# Design review of a minibinder against a Nudix hydrolase domain

A tryptophan lies in the middle of the binding site on this target, a Nudix hydrolase domain-containing protein from Actinomycetota. It offers a broad ring for side chains to rest against, next to a stretch of backbone available for strand pairing. Everything said here about structure and binding comes from computed predictions, not measurements.

Target sequence: MNEHGRAAALRQGALRSFGRLPKPLSRLVTRVVSPSWMAGAVALIEWDGRWLMVDPVYREGWTLPGGLLDRGETPAEAIKREFVEELGIDLDVHGVQPWVLMDSAMRRIDVVFHATIAEDVDPSSITIRTPELVAVGWFSPDDLPQTDQEAGDVISLIKQVRAGGSGLLVR

Starting binder, 72 residues: MSAVEEALAYARAGYRAALEFYDDDGRPVMRVDFSPAASDGSSDVSAKLTVHRSDSPSPYRVYAVFDDEARR

A model of the two together, with the target as the first chain:
């Protein structure tokens, strides 16, 4: 079977492999990328031009609030749960199209929400609700506290978007 | 070049490309569709996230999907 006939056969095989297909599809090629990716959710909250950041006990540096997805959670559900648990805040992420950070070496995807908090919440009164955090604070994006590399990548994505770039960063 | 990087290169070249995330039982968890930003920028690629629910914990299996016959 030459390369032309082999390509056609692979295309037919891919259609059968994906089970029930709608109307005839364009040619699709599927490749296995990696067997083990972790997913997390992170939120950018802005108030008076400042970003809400936290200082977790288990990391060396400040980061934006977030965490890994629990079993059966969507990214939106995860970030809402994390904010209630860590800060006692109810986030509104309804209808928000998040930004995406991917790290191929770590095999991790982080979903970054530009979210808002309820208007009846005083941003200056937000406090820590978990022993997993040392501190919470509001920081100017021009004078951020020390961060680790993972937090730095999230910050880079946010700054890229604010500069008019895409909502995607792949490392 | 990883398949993630190849899929991104496809999107930068104007082809449709995506990443599909599946649990161990083959249930879809989420999908990242790359949307080339050629109309607004030369090499910028954006992403559209579609999310599903899964009973399985991470980590997930990731597959790259290419449409090598369709250019935008």
């Amino acid at each position: 079977m030459n390369e032309h006939g082999r390509a056609a056969a692979l295309r037919q095989g891919a259609l059968r492999s994906f089970g029930r297909l709608p109307k005839p599809l364009s040619r699709l090629v599927t490749r296995v990328v990696s067997p083990s990716w972790m997913a997390g959710a992170v939120a950018l909250i802005e108030w008076d031009g400042r970003w809400l950041m936290v200082d977790p006990v288990y990391r060396e540096g400040w980061t934006l609030p977030g965490g890994l997805l629990d079993r059966g959670e969507t990214p939106a559900e995860a970030i809402k749960r994390e904010f209630v648990e860590e800060l006692g805040i109810d986030l509104d992420v309804h209808g928000v199209q998040p930004w995406v950070l991917m790290d191929s070496a770590m095999r991790r995807i982080d979903v970054v929400f530009h979210a808002t908090i309820a208007e009846d919440v005083d941003p200056s009164s937000i406090t820590i609700r978990t022993p997993e955090l040392v501190a919470v604070g509001w920081f100017s994006p021009d004078d951020l506290p020390q961060t680790d590399q993972e937090a730095g990548d999230v910050i880079s994505l946010i700054k890229q978007v604010r500069a008019g770039g895409s909502g995607l960063l792949v490392r | 070049m990883s398949a993630v990087e190849e899929a991104l290169a496809y999107a930068r070249a104007g082809y449709r490309a995506a990443l599909e995330f599946y649990d161990d039982d083959g249930r879809p968890v989420m999908r990242v569709d790359f949307s080339p930003a050629a109309s607004d920028g030369s090499s910028d690629v954006s992403a559209k996230l579609t999310v599903h629910r899964s009973d399985s914990p991470s980590p997930y299996r990731v597959y790259a999907v290419f449409d090598d016959e369709a250019r935008r």

The tryptophan is target Trp37, initially met by binder Val4, Phe21, Pro59 and Val62. The binder's fourth strand pairs with the target backbone between Val29 and Trp37. Its other strands cover a hydrophobic surface that includes target Val100, Met102, Ile109 and Leu168, while the loop before the fourth strand reaches target Gly72. Each round makes substitutions in the template, meaning the best design so far.

Round 1. The binder is changed by F21E+S54F, and what follows for predicted binding is a large impairment. In the template, Phe21 on the first strand rests against target Trp37 and Ile109, and loop residue Ser54 shares a backbone hydrogen bond with target Gly72. The variant cannot be placed reliably, so its contacts are unknown. Burying a carboxylate between those nonpolar side chains is a likely cost, though the bulkier loop may also contribute. The starting design remains the template.

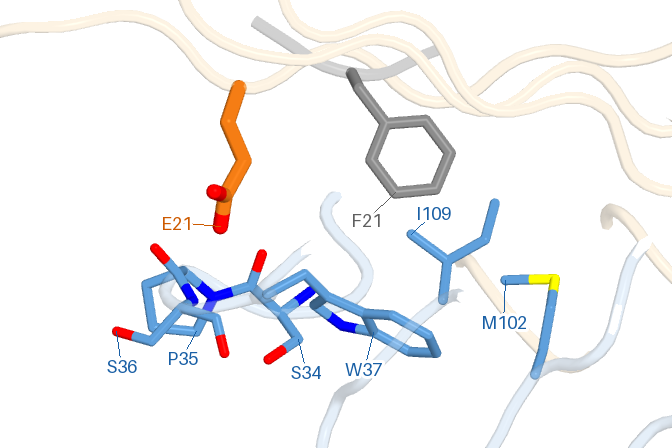
F21E, laid onto the earlier pose, with the old side chain gray, the new one orange and target residues including Trp37, Met102 and Ile109 blue. Here and below, any dashes link polar atoms that lie close in one sampled model; only those that persist from model to model count as bonds in the text.

Round 2. Predicted affinity class for Y63W+D67N: compromised. Both positions lie on the binder's fourth strand, where Tyr63 touches target Val32 and Asp67 touches target Leu28. A larger ring or a lost charge might disturb this pairing strand, but the variant has no dependable pose to show how. Neither substitution is kept.

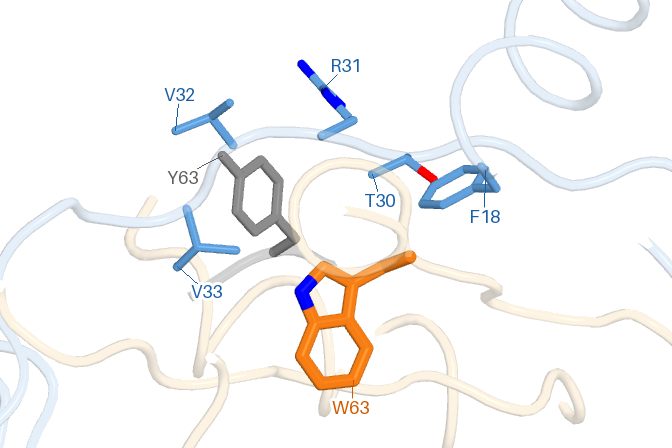
Y63W, laid onto the earlier pose, with target Arg31, Val32 and Val33.

Round 3. With H52Y+V62H, binding is expected to decrease relative to the template. Binder His52 is a loop residue without a consistent partner, whereas Val62 on the fourth strand bonds to the backbone of target Val33 and Ser34 and leans on Trp37. The variant's placement is uncertain. Exchanging a strand-favoring, nonpolar valine for a polar ring seems the likelier cause, and the pair is dropped.

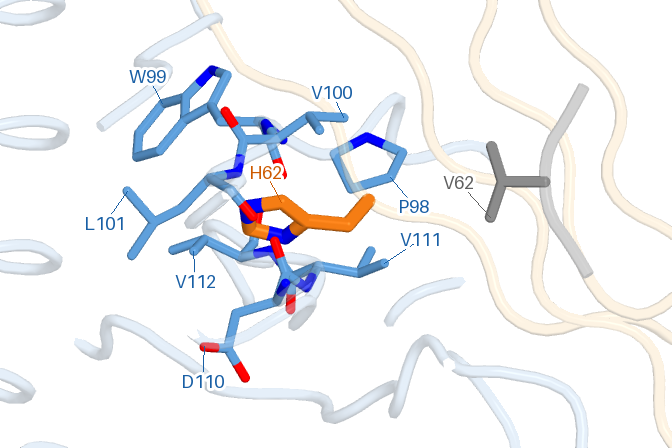
V62H, laid onto the earlier pose, with target residues including Pro98, Val100 and Val111.

Round 4. The modelled affinity of L19Y+P59R, set against the template, comes out far ahead. On the binder's first strand, Leu19 reaches only target Met102, while tyrosine also spans Val33 and Trp37. In the binder loop, Pro59 lies against target Ser36, Trp37 and Met38; arginine leaves Trp37, keeps the others and adds a hydrogen bond to Ser36. The pose shifts: binder Val4 moves from target Trp37 to Val170, binder Phe34 meets target Met102, binder Ser56 bonds to the backbone of target Glu73, and binder Met30 leaves target Ile109. Broader aromatic coverage and the new polar contacts may both help, and their shares cannot be separated. This variant becomes the template.

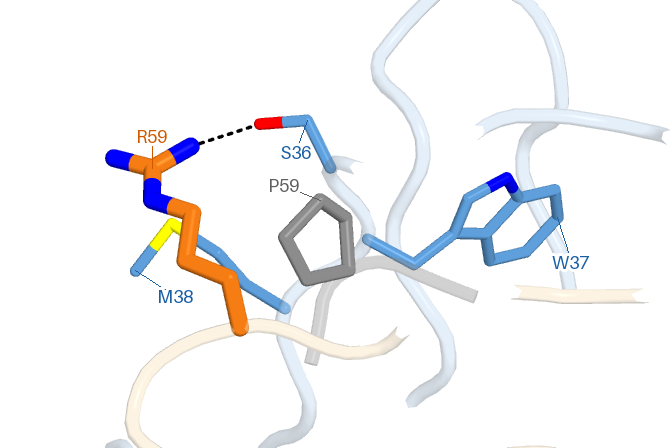
P59R with target Ser36, Trp37 and Met38.

Round 5. The binder takes A3M+E69N, and the predicted result is enhanced binding. Ala3, in the binder's first helix, only grazes target Arg31 and Val33, whereas the longer methionine settles against Arg31. Binder Tyr63 now touches that arginine too. Near the binder's C-terminus, Glu69 gives up a salt bridge with target Arg16, and the asparagine merely brushes target Leu25 and Arg27. Packing around the long side chain of target Arg31 plausibly outweighs the lost charge pair. Both substitutions are carried forward.

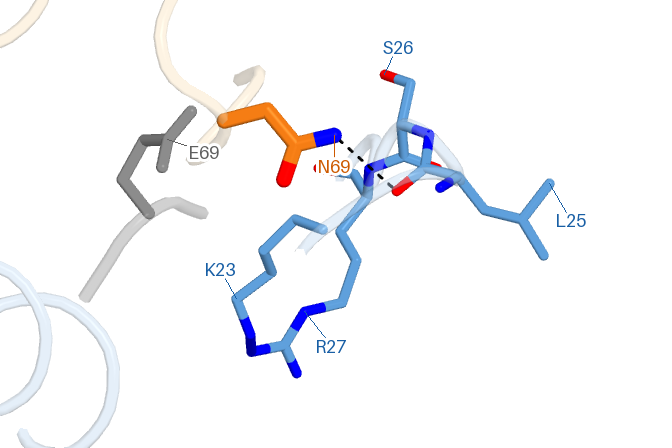
E69N, with the old binder laid onto the new pose, beside target Leu25, Ser26 and Arg27.

Round 6. Computed affinity class for P57G+A64M: severely compromised. Local contacts do not explain this, since binder loop position 57 stays at the fringe of target Arg71 and fourth-strand position 64 keeps its backbone bond with target Arg31. The pose does move. Binder Ser54 and Ser56 lose their bonds to target Glu73, and binder Ala47 leaves target Val100. New contacts from binder Val4 to target Trp37 and from binder Arg53 to target Glu77 apparently do not compensate. The template stands.

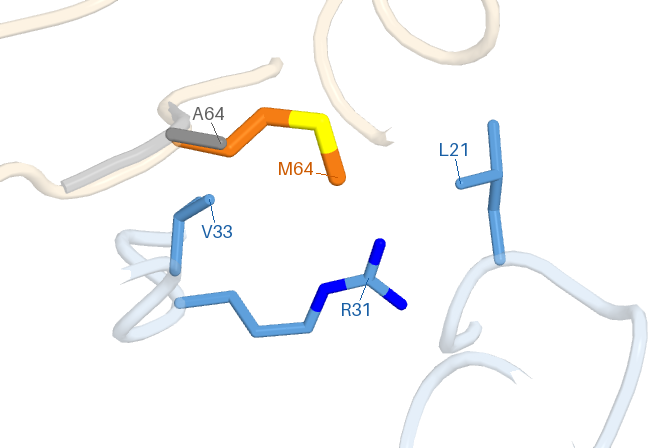
A64M, with the old binder laid onto the new pose, beside target Leu21, Arg31 and Val33.

Round 7. Once P57G+D68E is introduced, binding is expected to fall below that of the template. In the binder's tail, Glu68 keeps the aspartate's backbone bond and salt bridge with target Arg27, and adds packing against Arg27 and Val29. Binder Gly57 still hardly reaches target Arg71. Despite some gains elsewhere, the loop's bonds to target Glu73 disappear again, as does the backbone bond from binder Tyr60 to target Ser36. Glycine may loosen a loop that proline holds in shape. The pair is set aside.

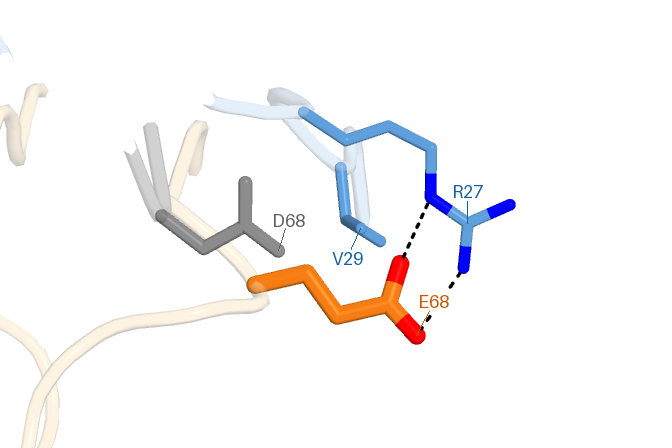
D68E, with the old binder laid onto the new pose, beside target Arg27 and Val29.

Round 8. The predicted affinity of V4L+E6M+R61N+V65I comes out far behind the template's. In the binder helix, Leu4 extends from target Val170 to Met102 and Ser104, while Met6 touches target Ala14 in place of the salt bridge with Arg31. On the fourth strand, position 61 stays peripheral and Ile65 meets target Arg31 instead of Leu28. The binder shifts, taking its Met3 off target Arg31 and its Tyr19 off target Val33. The lost charge pair or a crowded helix face could be responsible. None of the substitutions is kept.

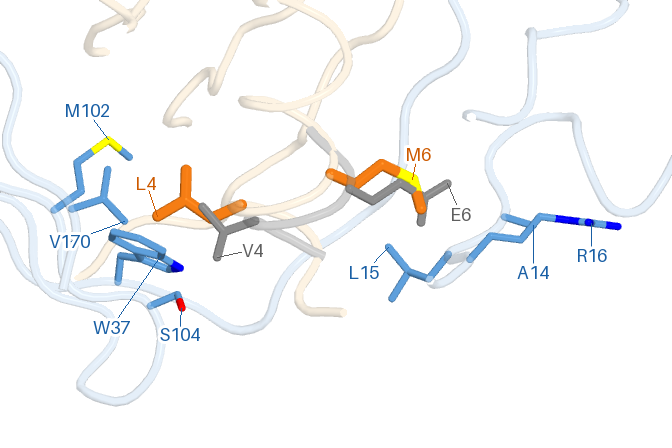
V4L+E6M with target residues including Ala14, Met102, Ser104 and Val170.

Round 9. The binder is changed by K48I+S56L, and a large impairment of modelled binding follows. Position 48 on the third strand only skims target Gln97 with either side chain. Loop residue Leu56 keeps the backbone bond with target Gly72 and rests on Glu73, but has no hydroxyl to bond to that residue's backbone. Farther away, binder Tyr19 and Phe21 both lose target Trp37, and binder Glu6 loses its salt bridge with target Arg31. These distant losses may account for the drop, though the local contacts do not show why they arise. The template is unchanged.

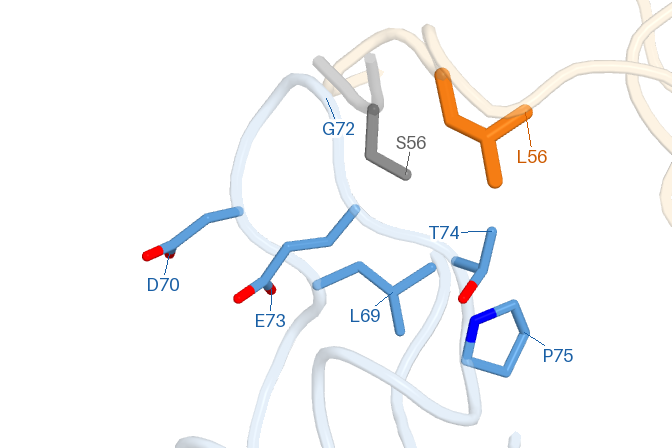
S56L with target Gly72, Glu73, Thr74 and their neighbors.

Round 10. Expected affinity class for L8A+Y10I: severely compromised. Both positions are in the binder's first helix, where Leu8 lightly touches target Leu168 and Val170 and Tyr10 has no lasting target contact. No trustworthy pose emerges, and such sparse contacts do not explain the loss. These side chains may instead support the binder's own fold. Both original residues stay.

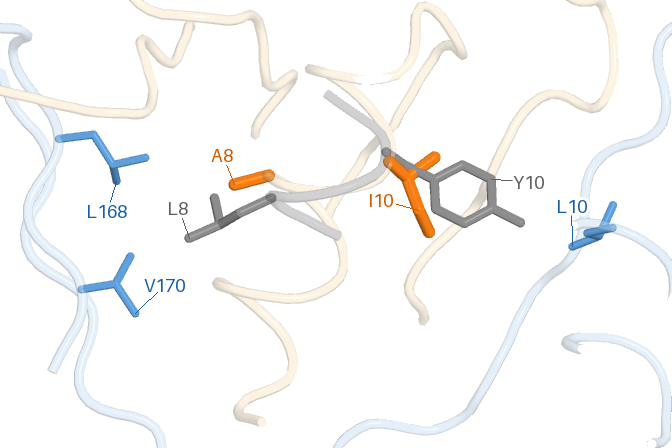
L8A+Y10I, laid onto the earlier pose, with target Leu10, Leu168 and Val170.

Round 11. With S54I+Y60H, binding is expected to decrease sharply relative to the template. Tyr60, at the start of the binder's fourth strand, pairs with the backbone of target Ser36 and Trp37 and lies against Trp37 and Ala39. Histidine holds none of these contacts. Loop residue Ile54 touches target Gly72 but loses the serine's backbone bond with Glu73. The pose shifts, and binder Met3 and Glu6 both release target Arg31. The smaller, more polar ring probably seats this end of the strand poorly, although the loop substitution may share the blame. Neither is retained.

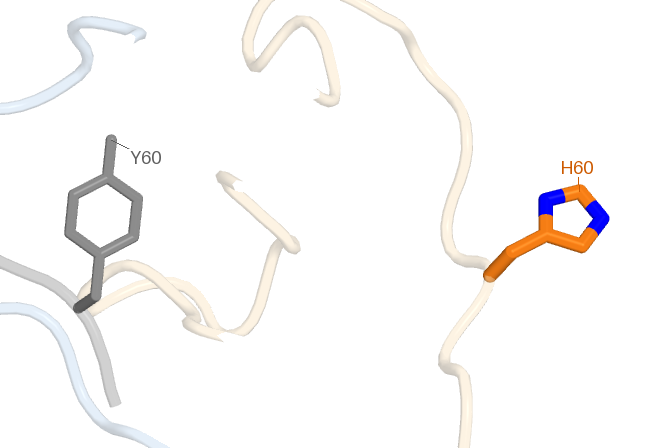
Y60H, with the old binder laid onto the new pose and no target residue near enough to be drawn.

Round 12. The computed affinity of D55S+P57G+A64M+D68E, set against the template, comes out ahead. Binder Ser55 forms a backbone bond with target Gly72, which the aspartate only approaches, and binder Gly57 remains marginal to target Arg71. The loop rearranges: binder Ser54 now bonds to target Gly72 instead of Glu73, and binder Ser56 loses its bonds to both. Binder Met64 adds side-chain packing to its backbone bond with target Arg31. Binder Glu68 lies along target Arg27 and Val29, keeping the backbone bond but not the salt bridge. P57G, A64M and D68E all appear in the losing variants of rounds 6 and 7, so context matters. Ser55 may give the more flexible loop another way to dock, but it is never tested alone. All four substitutions enter the template.

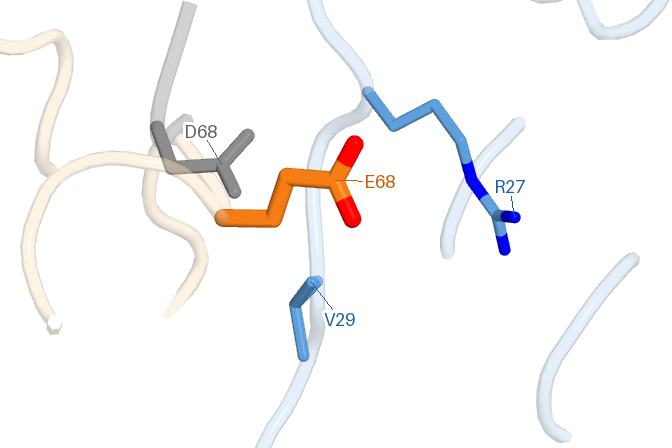
D68E and target Arg27 and Val29, with the old binder laid onto the new pose.

Round 13. The binder receives Y19F+V45F+L49I+R61A, and predicted binding is greatly impaired. Without the hydroxyl, binder Phe19 keeps target Met102 but loses Val33 and Trp37, leaving the same reach as the original leucine. On the third strand, Phe45 retains the backbone's bond to target Ser166 but comes off Leu168, while Ile49 preserves contact with target Pro98 and Val111. On the fourth, Ala61 largely withdraws from target Pro35. The pattern suggests that tyrosine suits position 19 and a compact side chain suits position 45, though neither effect is isolated. The variant is discarded.

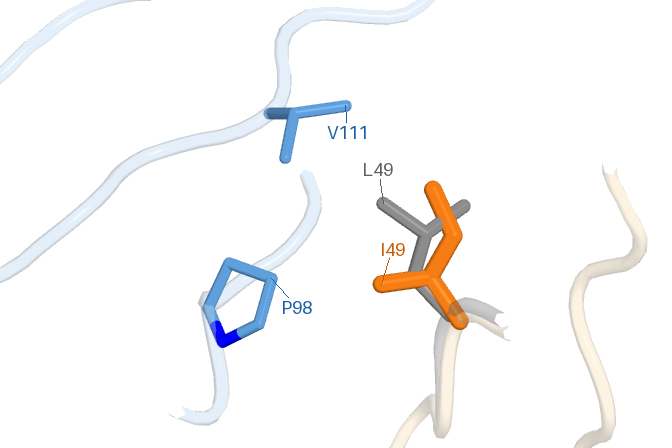
L49I, with the old binder laid onto the new pose, beside target Pro98 and Val111.

Round 14. Predicted affinity class for M3L+F66S: severely compromised. In the binder helix, Met3 stretches across target Arg31, Val32 and Val33, whereas the branched leucine only grazes target Ser104. On the fourth strand, Phe66 pairs with the backbone of target Val29 and covers Val29 and Arg31; serine replaces all this with a hydrogen bond to the backbone of target Leu28. Both substitutions strip nonpolar cover from around target Arg31, a plausible cause of the loss. Binder Tyr19 also slips off target Trp37. The template stays.

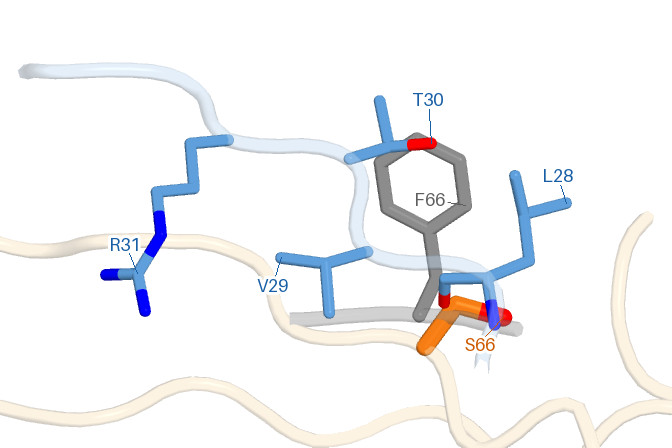
F66S with target Leu28, Val29, Thr30 and Arg31.

Round 15. The modelled affinity of V32T+R59H comes out far behind the template's. Binder Val32, on the second strand, sits loosely by target Val100, Met102 and Ile109, and threonine brings a polar side chain against Val100. Binder His59 touches target Ser36 and Met38 but lacks the arginine's hydrogen bond to Ser36. Binder Tyr19 again loses target Trp37, and binder Ala47 loses target Val100. A hydroxyl in a nonpolar patch and the missing bond are both credible costs. Neither substitution is adopted.

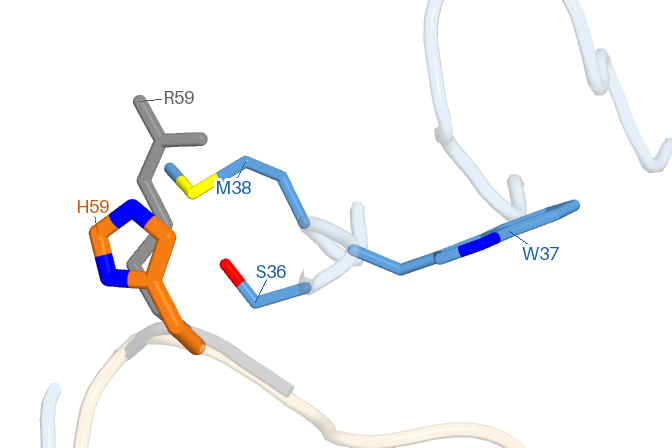
R59H with target Ser36, Trp37 and Met38.

The best design is the round 12 variant, which carries A3M+L19Y+D55S+P57G+P59R+A64M+D68E+E69N. It is predicted to bind far better than the starting design, and its interface is modelled with confidence.

Final sequence: MSMVEEALAYARAGYRAAYEFYDDDGRPVMRVDFSPAASDGSSDVSAKLTVHRSSSGSRYRVYMVFDENARR

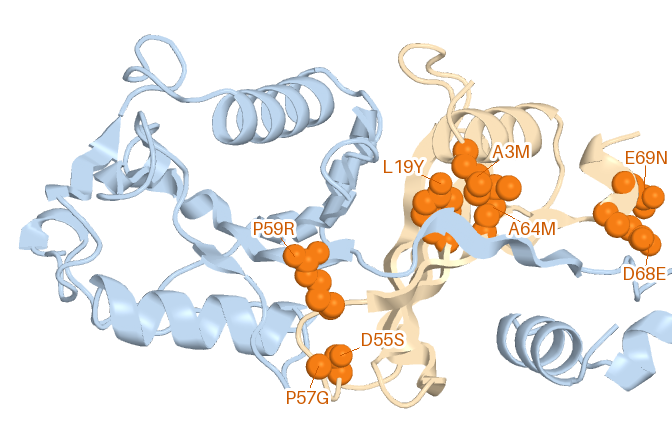
The final complex, with the target pale blue, the binder pale orange and the side chains that differ from the start as orange spheres.

The predictions favor a binder that pairs its backbone with the target from Arg27 to Trp37, here through binder positions 60, 62, 64, 66 and 68. Around target Trp37 they favor aromatic and nonpolar side chains, namely binder Tyr19, Phe21, Tyr60 and Val62, with a long hydrogen-bond donor, Arg59, reaching target Ser36. Around target Arg31 they favor packing from binder Met3, Tyr63, Met64 and Phe66, with Glu6 as the opposing charge. The hydrophobic surface from target Pro98 to Val111, together with Leu168, is matched by binder Phe34, Val45, Ala47 and Leu49. Small polar residues appear to suit the loop facing target Gly72.

The predictions disfavor variants that put charged or polar groups at binder positions 21, 32, 62 or 66, histidine at 59 or 60, or bulky hydrophobic residues at 54 or 56. They also argue for caution at helix positions 8 and 10, despite their limited contact with the target. Because every round combines substitutions, these preferences are inferences, and binder Ser55, Gly57, Met64 and Glu68 are favored only as a set.